A tyrosine on a helix is the landmark of this site, flanked by small and nonpolar side chains, with another tyrosine on a nearby helix. The target is an NYN domain-containing protein from unclassified Euryarchaeota, possibly a single domain of it, and the binder is an antibody Fv.

Target sequence: MESHTFHTIKNCLGKKVDALKLAKLLSTGRNVAQVHYFSSEDPSNLKQKRYHDYLERSGILVHTYPLVERQAKIYCPTCHSEVKPYCEKCNLPVELPPHKSKTIDIDLATTIQYTAPQYDEAMIVSGDQDFVPVIKYIRSQLGKRVTIAAFKKTLSYVLERNCNEKIELDDKIPEFCL

Starting binder: VH: QVQLVQSGAEVKKPGSSVKVSCKASGGNINIFFISWVRQAPGQGLEWMGWILSALDLSNYAQKFQGRVIITADESSNTAYMELNSLKSEDTAVYYCAKHELLLYDLRRGYAIIALQIWGQGTMVTVSS VL: DIVLTQTPLSLPVSLGDQASISCRSSQSLVDKYGNNLLHWYLQKPGQSPKLLIYKASNRLSGVPDRFSGSGSGTDFTLKISRVEAEDLGVYFCSQVGEGLIFTFGAGTKLELK

In silico complex, binder last:
């Protein structure tokens, strides 16, 4: 059974994850052919850039994106102009919450889909609770086995829904947390 | 082989909407990245957006943000492009196209994606 | 947004001529691995576009070797060593950016004198 690992996890108990140590830990007992790591990158953050270079030199396939934050926008269904909402009582503008970048989700989906002929198992390493759609996609649409490596709080929700195997990271934090 | 067959030509008035269909055969549209590209008469190609229905992911060209809606229906194996508030400048042939992987570099972990499989095109004419 | 500028917009030729088409990008198309991510399409009259060359210089299977692509960074060229009747049509350069955002040049119409 050949596995690809897809890392989106960044933090552990307020500290940074060492993705290489975590990947090595998770490779025990598996034939892991590729490790993919997905992160936004601020060009002015030299420490982050050195960390990404470290991962690449270690054989991890690093996917980086410019750090982007967008304001949410509403459009009129009739004239299609941008609408700026306001409160009727105080007549002040209402700021919408920021729109999350799609770039990482798109690249993750592209990589998972297009490398699928090369693996039998996808290992998703995430601290994000809302990856059920990705797991369902891999199992039901791509027909691959899915293993989730995450913290206990995340795992109980995900396991009840969709994955083949879970790996609980909580008791292993000293091995990969910087 | 995957094939894409589009709906027939349409004539529309300014201010109205058009919804063009793109039916797939030889595969499940739910797992395809489907782009829409238009071409005004005598003009170049203009990318409008894409959808991957299985993950509810899409992206749109900035020019069309707010006017174009791209959807897919798994049960009919059909993708749709709806363009609202039509203007005479929207007169064009509209194509759907499936994304294709041309190369995956295993050593570097990146993919080369292009538009290889195209529908036959749908002429949309906007006139008063 | 990336802008691709093609020259010339029209290229009249006789059969057997060499043809040369230029594409200039507003931004470098070199990725972090040194690949030039520019592609070339041909649209024959009444047909959908077809990919000819990817990554600046790589011909797709079935594309005749009279087609060659070159260039790097922001400046790219497509050459046809001996134009045949089946080569007539509109040539587009294209790139794919982050978020799978596609951009096309305005096209170069290769036509008989």
């Amino acid at each position: 059974m050949e596995s690809h690992t897809f890392h989106t996890i960044k933090n552990c108990l307020g500290k940074k994850v060492d993705a290489l140590k975590l990947a090595k830990l998770l490779s025990t007992g598996r034939n892991v052919a590729q490790v993919h790591y997905f992160s936004s990158e601020d060009p002015s953050n030299l420490k982050q850039k050195r960390y990404h270079d470290y991962l690449e030199r270690s054989g991890i396939l690093v996917h980086t994106y410019p750090l982007v934050e967008r304001q949410a926008k509403i459009y009129c269904p009739t004239c299609h102009s941008e609408v700026k909402p306001y409160c009727e009582k105080c007549n002040l503008p209402v700021e919408l919450p920021p729109h999350k970048s799609k770039t990482i989700d798109i690249d993750l989906a592209t990589t998972i889909q297009y490398t699928a002929p090369q693996y039998d198992e996808a290992m998703i390493v995430s601290g994000d609770q809302d990856f059920v759609p990705v797991i369902k996609y891999i199992r039901s649409q791509l027909g691959k086995r899915v293993t989730i490596a995450a913290f206990k709080k995340t795992l109980s929700y995900v396991l009840e829904r969709n994955c083949n195997e879970k790996i609980e990271l909580d008791d292993k934090i000293p091995e990969f947390c910087l | 082989q995957v094939q894409l067959v589009q709906s027939g030509a349409e004539v529309k008035k300014p201010g109205s909407s058009v919804k063009v269909s793109c039916k797939a055969s030889g595969g499940n549209i739910n797992i395809f990245f489907i782009s829409w590209v238009r071409q005004a008469p005598g003009q170049g190609l203009e990318w409008m957006g894409w959808i991957l229905s299985a993950l509810d992911l899409s992206n749109y060209a900035q020019k069309f943000q707010g006017r174009v809606i791209i959807t897919a229906d798994e049960s009919s194996n059909t993708a749709y492009m709806e363009l609202n508030s039509l203007k005479s400048e929207d007169t064009a042939v509209y194509y759907c196209a499936k994304h294709e992987l041309l190369l995956y570099d295993l050593r570097r972990g990146y993919a080369i994606i292009a538009l290889q499989i195209w529908g036959q095109g749908t002429m949309v004419t906007v006139s008063s | 947004d990336i802008v691709l500028t093609q020259t010339p917009l029209s290229l009249p030729v006789s059969l057997g001529d060499q043809a040369s088409i230029s594409c200039r990008s507003s931004q470098s198309l070199v990725d972090k691995y040194g690949n030039n991510l520019l592609h070339w399409y041909l649209q024959k009259p009444g047909q959908s576009p077809k990919l000819l060359i990817y990554k600046a210089s790589n011909r797709l299977s079935g594309v005749p070797d009279r087609f060659s692509g070159s260039g790097s960074g922001t400046d790219f060229t497509l050459k046809i060593s001996r134009v045949e009747a089946e080569d007539l049509g509109v040539y587009f350069c294209s790139q794919v950016g982050e978020g799978l955002i596609f951009t096309f040049g305005a096209g170069t119409k290769l036509e008989l004198k």

All structures here are predictions, and every binding outcome is computed from them rather than measured.

Binder residues carry H: or L: for the heavy or light chain and are numbered sequentially along each. Unprefixed residues, such as the landmark Tyr114 and the nearby Tyr137, belong to the target. Each variant is built on and compared with the template, the best design so far.

## Variant 1: H:99 and L:98

After swapping H:histidine 99 to methionine and L:glutamate 98 to tyrosine, the target is predicted to be bound better than by the starting design. In CDR-L3, the glutamate lies against Pro66, while the tyrosine reaches both Tyr65 and Pro66. An aromatic ring plausibly suits these ring-shaped neighbours better than a carboxylate does. Position H:99, in CDR-H3, only grazes Tyr114 with either side chain. The contacts point to the tyrosine, but neither swap is tested alone. Both enter the template.

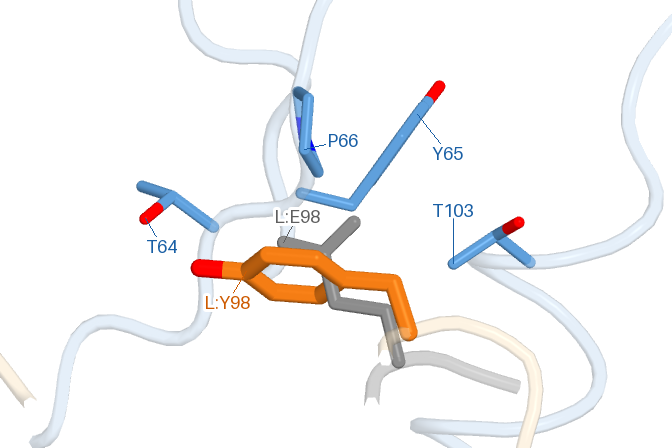
L:glutamate 98 to tyrosine near Tyr65 and Pro66, with the old side chain gray, the new one orange and target residues blue. Throughout, dashed lines are the polar contacts of just the one model drawn; the text counts only contacts that most of the models share.

## Variant 2: H:54 and H:104

With H:alanine 54 to phenylalanine and H:tyrosine 104 to isoleucine, the binder is expected to bind less tightly. In CDR-H2, the phenylalanine extends the alanine's contact with Tyr137 to Lys136 and Gln141. However, the hydrogen bonds from H:Asn28 to Gln141 and from the H:Ile31 backbone to Gln113 disappear, so the ring may be crowding CDR-H1. In CDR-H3, the isoleucine gives up the tyrosine's contact with Thr115. The template stands.

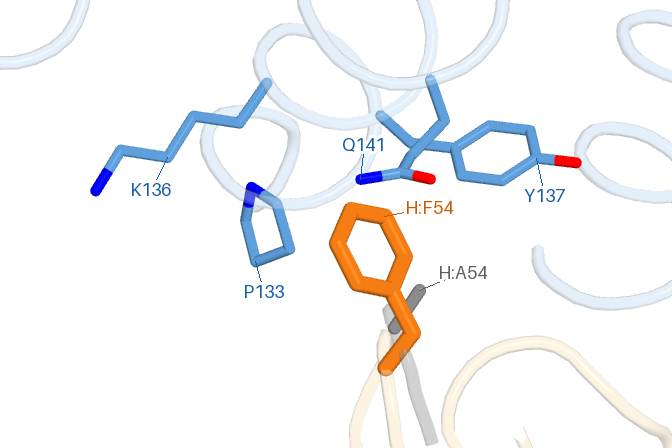
H:alanine 54 to phenylalanine beside Lys136, Tyr137 and Gln141.

## Variant 3: H:57 and L:100

The swaps are H:leucine 57 to glutamine and L:leucine 100 to phenylalanine, and the modelled hold is far looser. H:Leu57 in CDR-H2 rests against Asp105, which the more polar glutamine only skims. In CDR-L3, the phenylalanine keeps the leucine's contact with Ile106 and adds Thr110, but H:Leu55 loses Tyr137. Either lost packing or an ill-fitting ring could be responsible, and neither swap is kept.

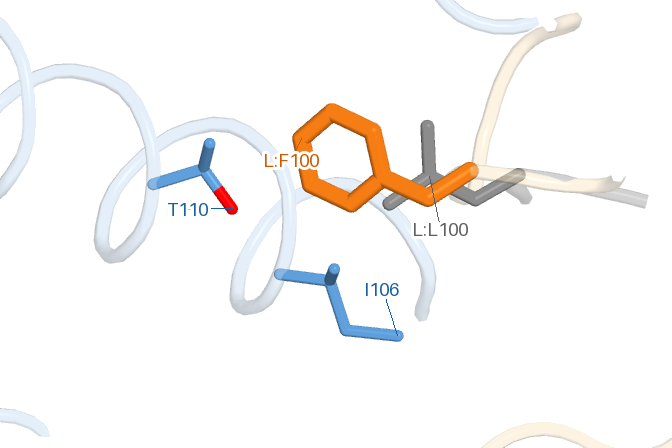
L:leucine 100 to phenylalanine beside Ile106 and Thr110.

## Variant 4: H:104 and L:98

Following H:tyrosine 104 to arginine and L:tyrosine 98 to phenylalanine, the target is predicted to be bound about as well as by the template. The arginine loses Thr115 and finds no lasting partner. The phenylalanine retains Tyr65 and Pro66 and also meets Thr103. Unless the swaps offset each other, L:98 can do without its hydroxyl and H:104 tolerates change. The template is unchanged.

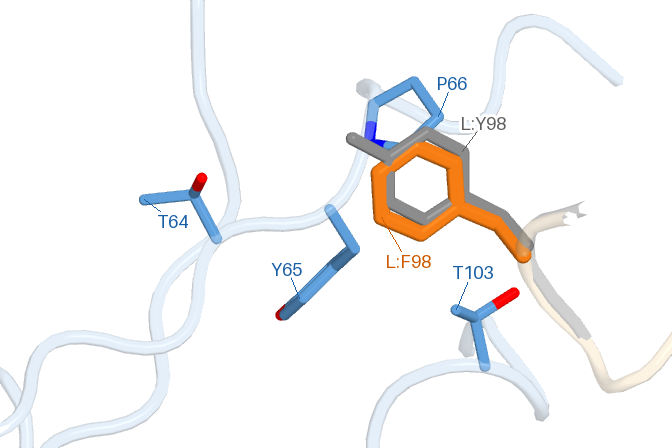
L:tyrosine 98 to phenylalanine near Tyr65, Pro66 and Thr103.

## Variant 5: H:54 and H:104

With H:alanine 54 to leucine and H:tyrosine 104 to serine, predicted binding is much weaker. The leucine touches Tyr137, as the alanine does, while the serine loses Thr115. The same CDR-H1 hydrogen bonds vanish as in variant 2, along with the packing of H:Ile31 against Gln141. Since variant 4 replaces H:Tyr104 at no evident cost, bulk at H:54 is the likelier cause. Both swaps are dropped.

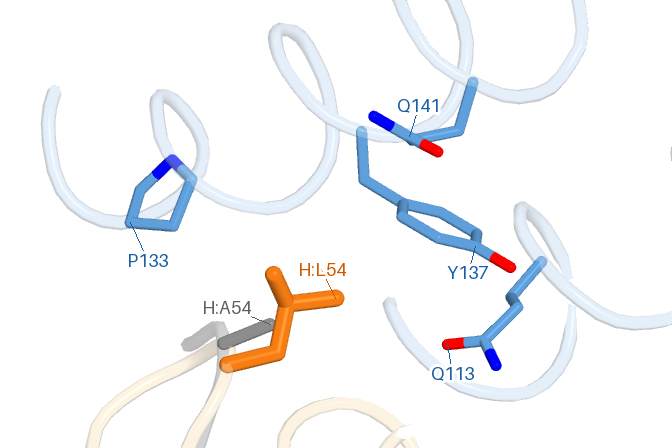
H:alanine 54 to leucine near Gln113, Tyr137 and Gln141.

## Variant 6: H:33 and H:59

Here we swap H:phenylalanine 33 to threonine and H:asparagine 59 to arginine, and the computed hold is looser. The CDR-H1 phenylalanine lightly touches Thr110, Gln113 and Tyr114, whereas the threonine brushes only Gln113. The CDR-H2 asparagine has no steady contact, but the arginine brings a positive charge close to Arg70. Reduced coverage and charge repulsion may both contribute, so the template stays.

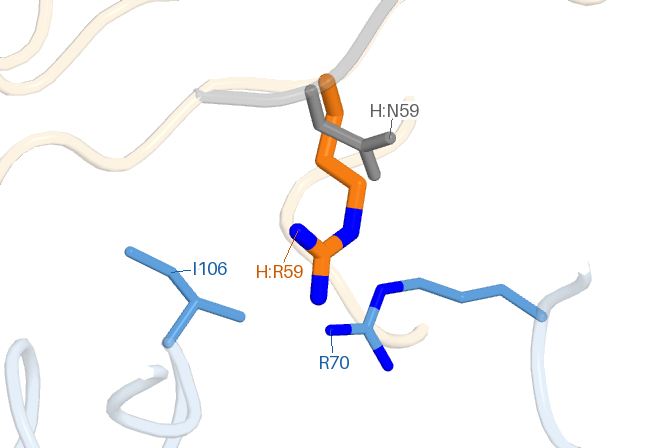
H:asparagine 59 to arginine, shown with Arg70 and Ile106.

## Variant 7: H:104 and H:106

After H:tyrosine 104 to threonine and H:leucine 106 to phenylalanine, the target is expected to be bound about as well as before. Within CDR-H3, the threonine trades Thr115 for a glancing contact with Gln118. The phenylalanine lies against Gln118, like the leucine, and gains a backbone hydrogen bond to Gln34. This polar patch seems to accept several arrangements. Neither swap is carried forward.

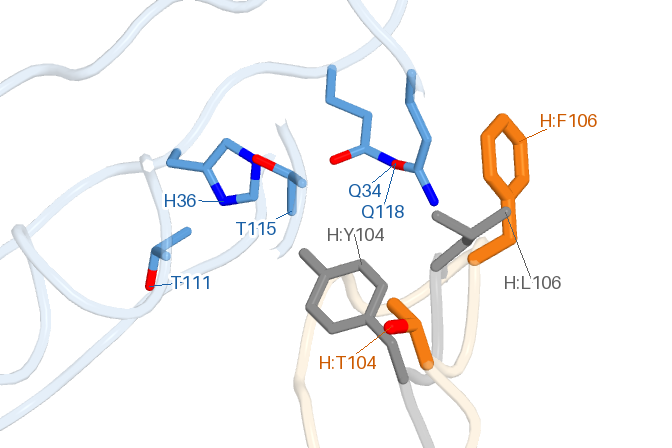
H:tyrosine 104 to threonine and H:leucine 106 to phenylalanine near Gln34, Thr115 and Gln118.

## Variant 8: H:107

With H:arginine 107 to lysine, the binder is predicted to bind about as tightly as the template. Both side chains are long and positive, and both merely brush Leu61 from CDR-H3, so there is apparently little to gain or lose. The arginine stays.

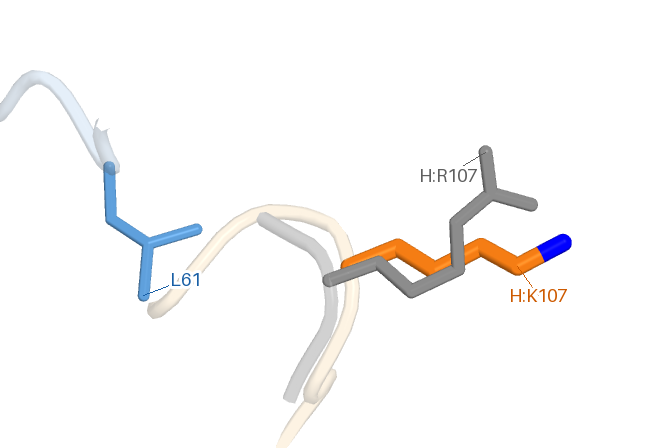
H:arginine 107 to lysine near Leu61.

## Variant 9: H:111 and H:113

The swaps are H:alanine 111 to leucine and H:isoleucine 113 to leucine, both in CDR-H3, and the modelled hold is tighter. The alanine makes no steady contact, but its replacement reaches Tyr114. H:Leu113 keeps the isoleucine's contact with Tyr114 and adds Thr110, and the H:Met99 backbone now hydrogen-bonds to Tyr114. The pair probably encloses the tyrosine more fully, burying its ring while providing a polar partner. Both leucines join the template and share the credit.

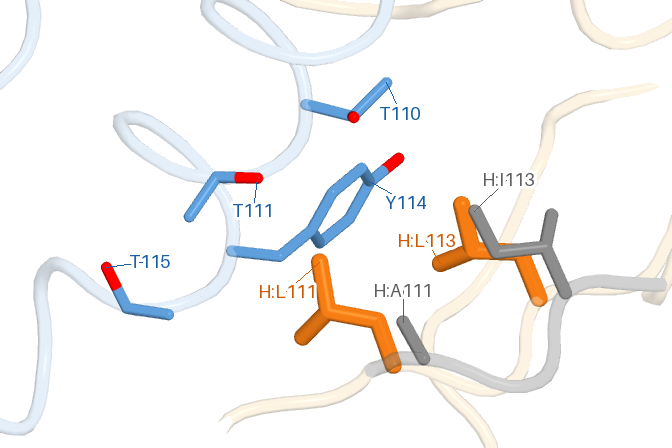
H:alanine 111 to leucine and H:isoleucine 113 to leucine beside Thr110 and Tyr114.

## Variant 10: H:52

Following H:leucine 52 to phenylalanine, the target is predicted to be bound better than by the template. The CDR-H2 leucine only skims Ala109, Gln113 and Tyr137, while the phenylalanine settles against Tyr137. H:Phe33 also gains Ala109, although framework H:Ser85 loses a hydrogen bond to the Cys79 backbone. This single swap owns the gain, probably because its broad ring fills loosely occupied space. It enters the template.

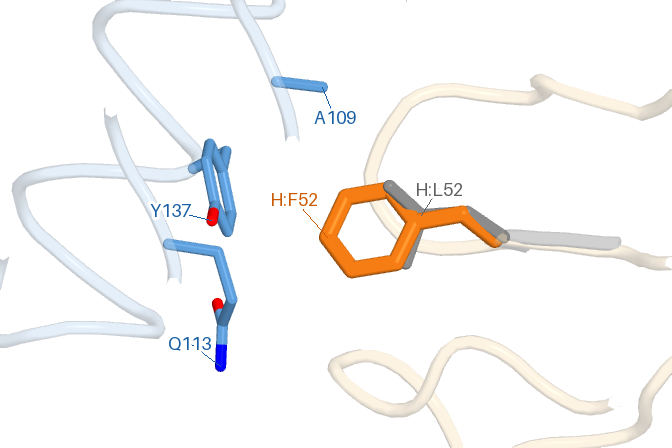
H:leucine 52 to phenylalanine near Ala109, Gln113 and Tyr137.

## Variant 11: L:100

With L:leucine 100 to tyrosine, the binder is expected to bind far less tightly. The leucine now covers Ile106 and Thr110. The tyrosine keeps Ile106 and hydrogen-bonds to Asp107, but lets go of Thr110, and H:Phe33 loses Ala109. Together with variant 3, this suggests that an aromatic ring here disturbs the fit against the helix, even when it brings a new hydrogen bond. The leucine stays.

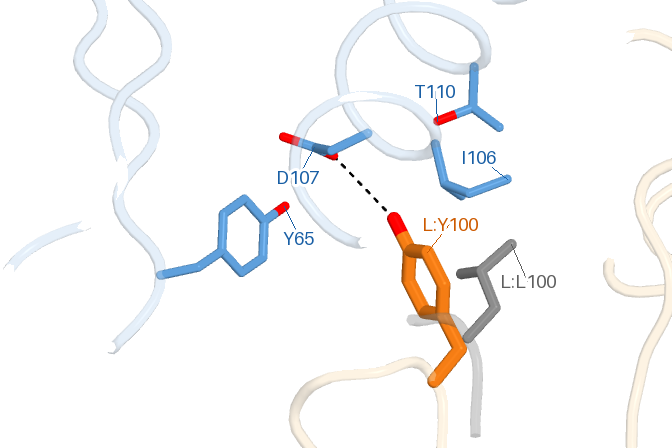
L:leucine 100 to tyrosine beside Ile106, Asp107 and Thr110.

## Variant 12: H:109 and L:100

Now we combine H:glycine 109 to serine with L:leucine 100 to tyrosine, and the computed hold is far looser. In CDR-H3, the serine turns the glycine's faint contact with Leu61 into a firmer one. The tyrosine keeps both of the leucine's partners and hydrogen-bonds to Thr110, yet H:Leu113 loses Thr110 and H:Phe33 again loses Ala109. The tyrosine alone causes a large drop in variant 11, so we learn only that the serine does not rescue it. Neither is kept.

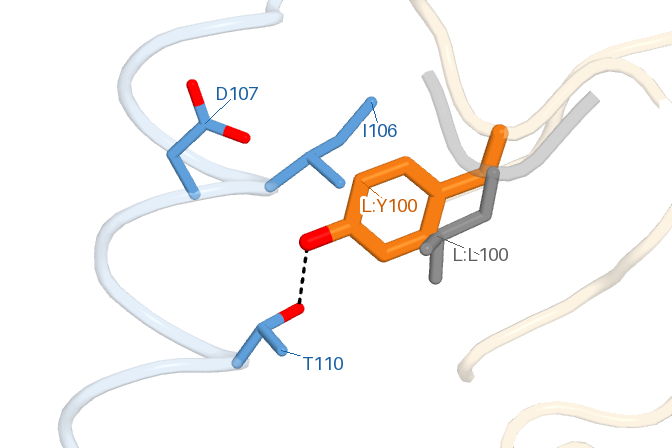
L:leucine 100 to tyrosine near Ile106, Asp107 and Thr110.

## Variant 13: H:55 and H:113

After H:leucine 55 to tryptophan and H:leucine 113 to asparagine, the target is predicted to be bound much worse than by the template. In CDR-H2, the tryptophan keeps Val134 and Tyr137, exchanging Pro133 for Leu108, Ala109 and Ile112, while H:Phe33 loses Ala109. The asparagine loses Thr110 and scarcely reaches Tyr114. A polar amide probably suits that ring poorly, and the tryptophan may also crowd its neighbours. The template is retained.

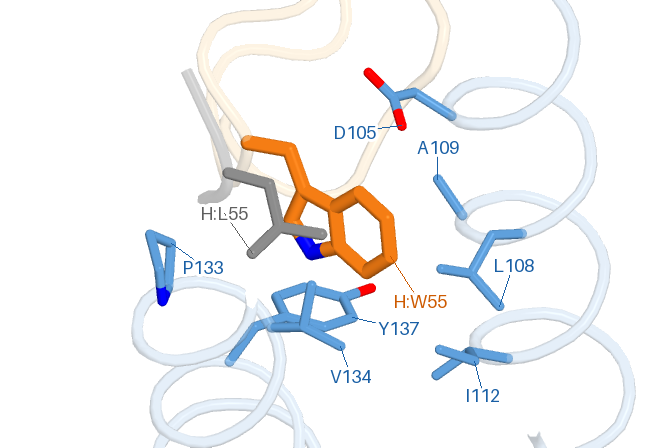
H:leucine 55 to tryptophan among Leu108, Ala109, Ile112, Val134 and Tyr137.

## Variant 14: H:99

With H:methionine 99 to isoleucine, the binder is expected to bind about as tightly as the template. The hydrogen bond to Tyr114 comes from the backbone and survives, which may explain the tolerance. H:Asn30 gains a hydrogen bond to Gln141 without evident benefit. The methionine stays.

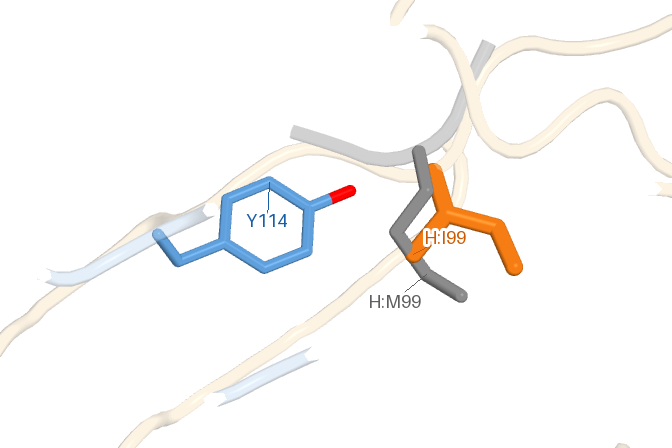
H:methionine 99 to isoleucine beside Tyr114.

## What this target favors

The best design is variant 10, which carries H:Phe52, H:Met99, H:Leu111, H:Leu113 and L:Tyr98. It is predicted to bind far better than the starting design, with a confidently modelled interface.

Final binder: VH: QVQLVQSGAEVKKPGSSVKVSCKASGGNINIFFISWVRQAPGQGLEWMGWIFSALDLSNYAQKFQGRVIITADESSNTAYMELNSLKSEDTAVYYCAKMELLLYDLRRGYLILALQIWGQGTMVTVSS VL: DIVLTQTPLSLPVSLGDQASISCRSSQSLVDKYGNNLLHWYLQKPGQSPKLLIYKASNRLSGVPDRFSGSGSGTDFTLKISRVEAEDLGVYFCSQVGYGLIFTFGAGTKLELK

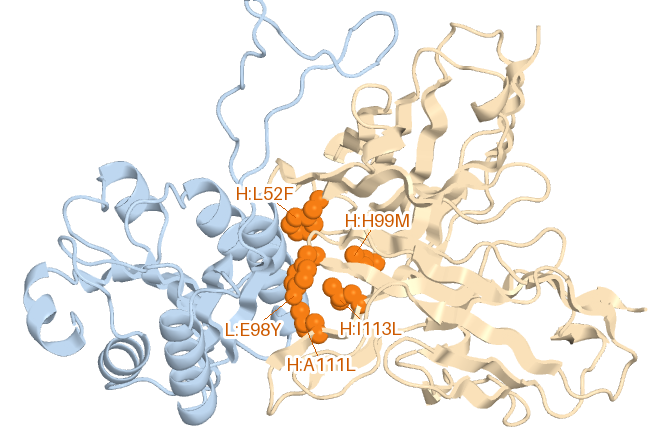
The final complex, with the target pale blue, the binder pale orange and side chains that differ from the start as orange spheres.

The predictions favor a nonpolar collar around Tyr114, made of H:Phe33 and leucines at H:101, H:111 and H:113, with a backbone hydrogen bond from H:99. At Tyr137 they favor phenylalanine at H:52, alongside H:Ile31, a small H:Ala54 and H:Leu55. Ile106 and Thr110 appear to suit leucine at L:100, and Tyr65 and Pro66 an aromatic ring at L:98. CDR-H1 hydrogen bonds to Gln113 and Gln141, and a salt bridge from L:Lys32 to Glu56, add polar support. H:104 and H:107 seem more forgiving.

The predictions argue most clearly against tyrosine at L:100. On evidence from paired swaps, they also discourage phenylalanine there, bulk at H:54 or H:55, polar replacements at H:33, H:57 or H:113, and positive charge near Arg70. They favor filling loose space around Tyr114 and Tyr137 while leaving neighbouring contacts intact.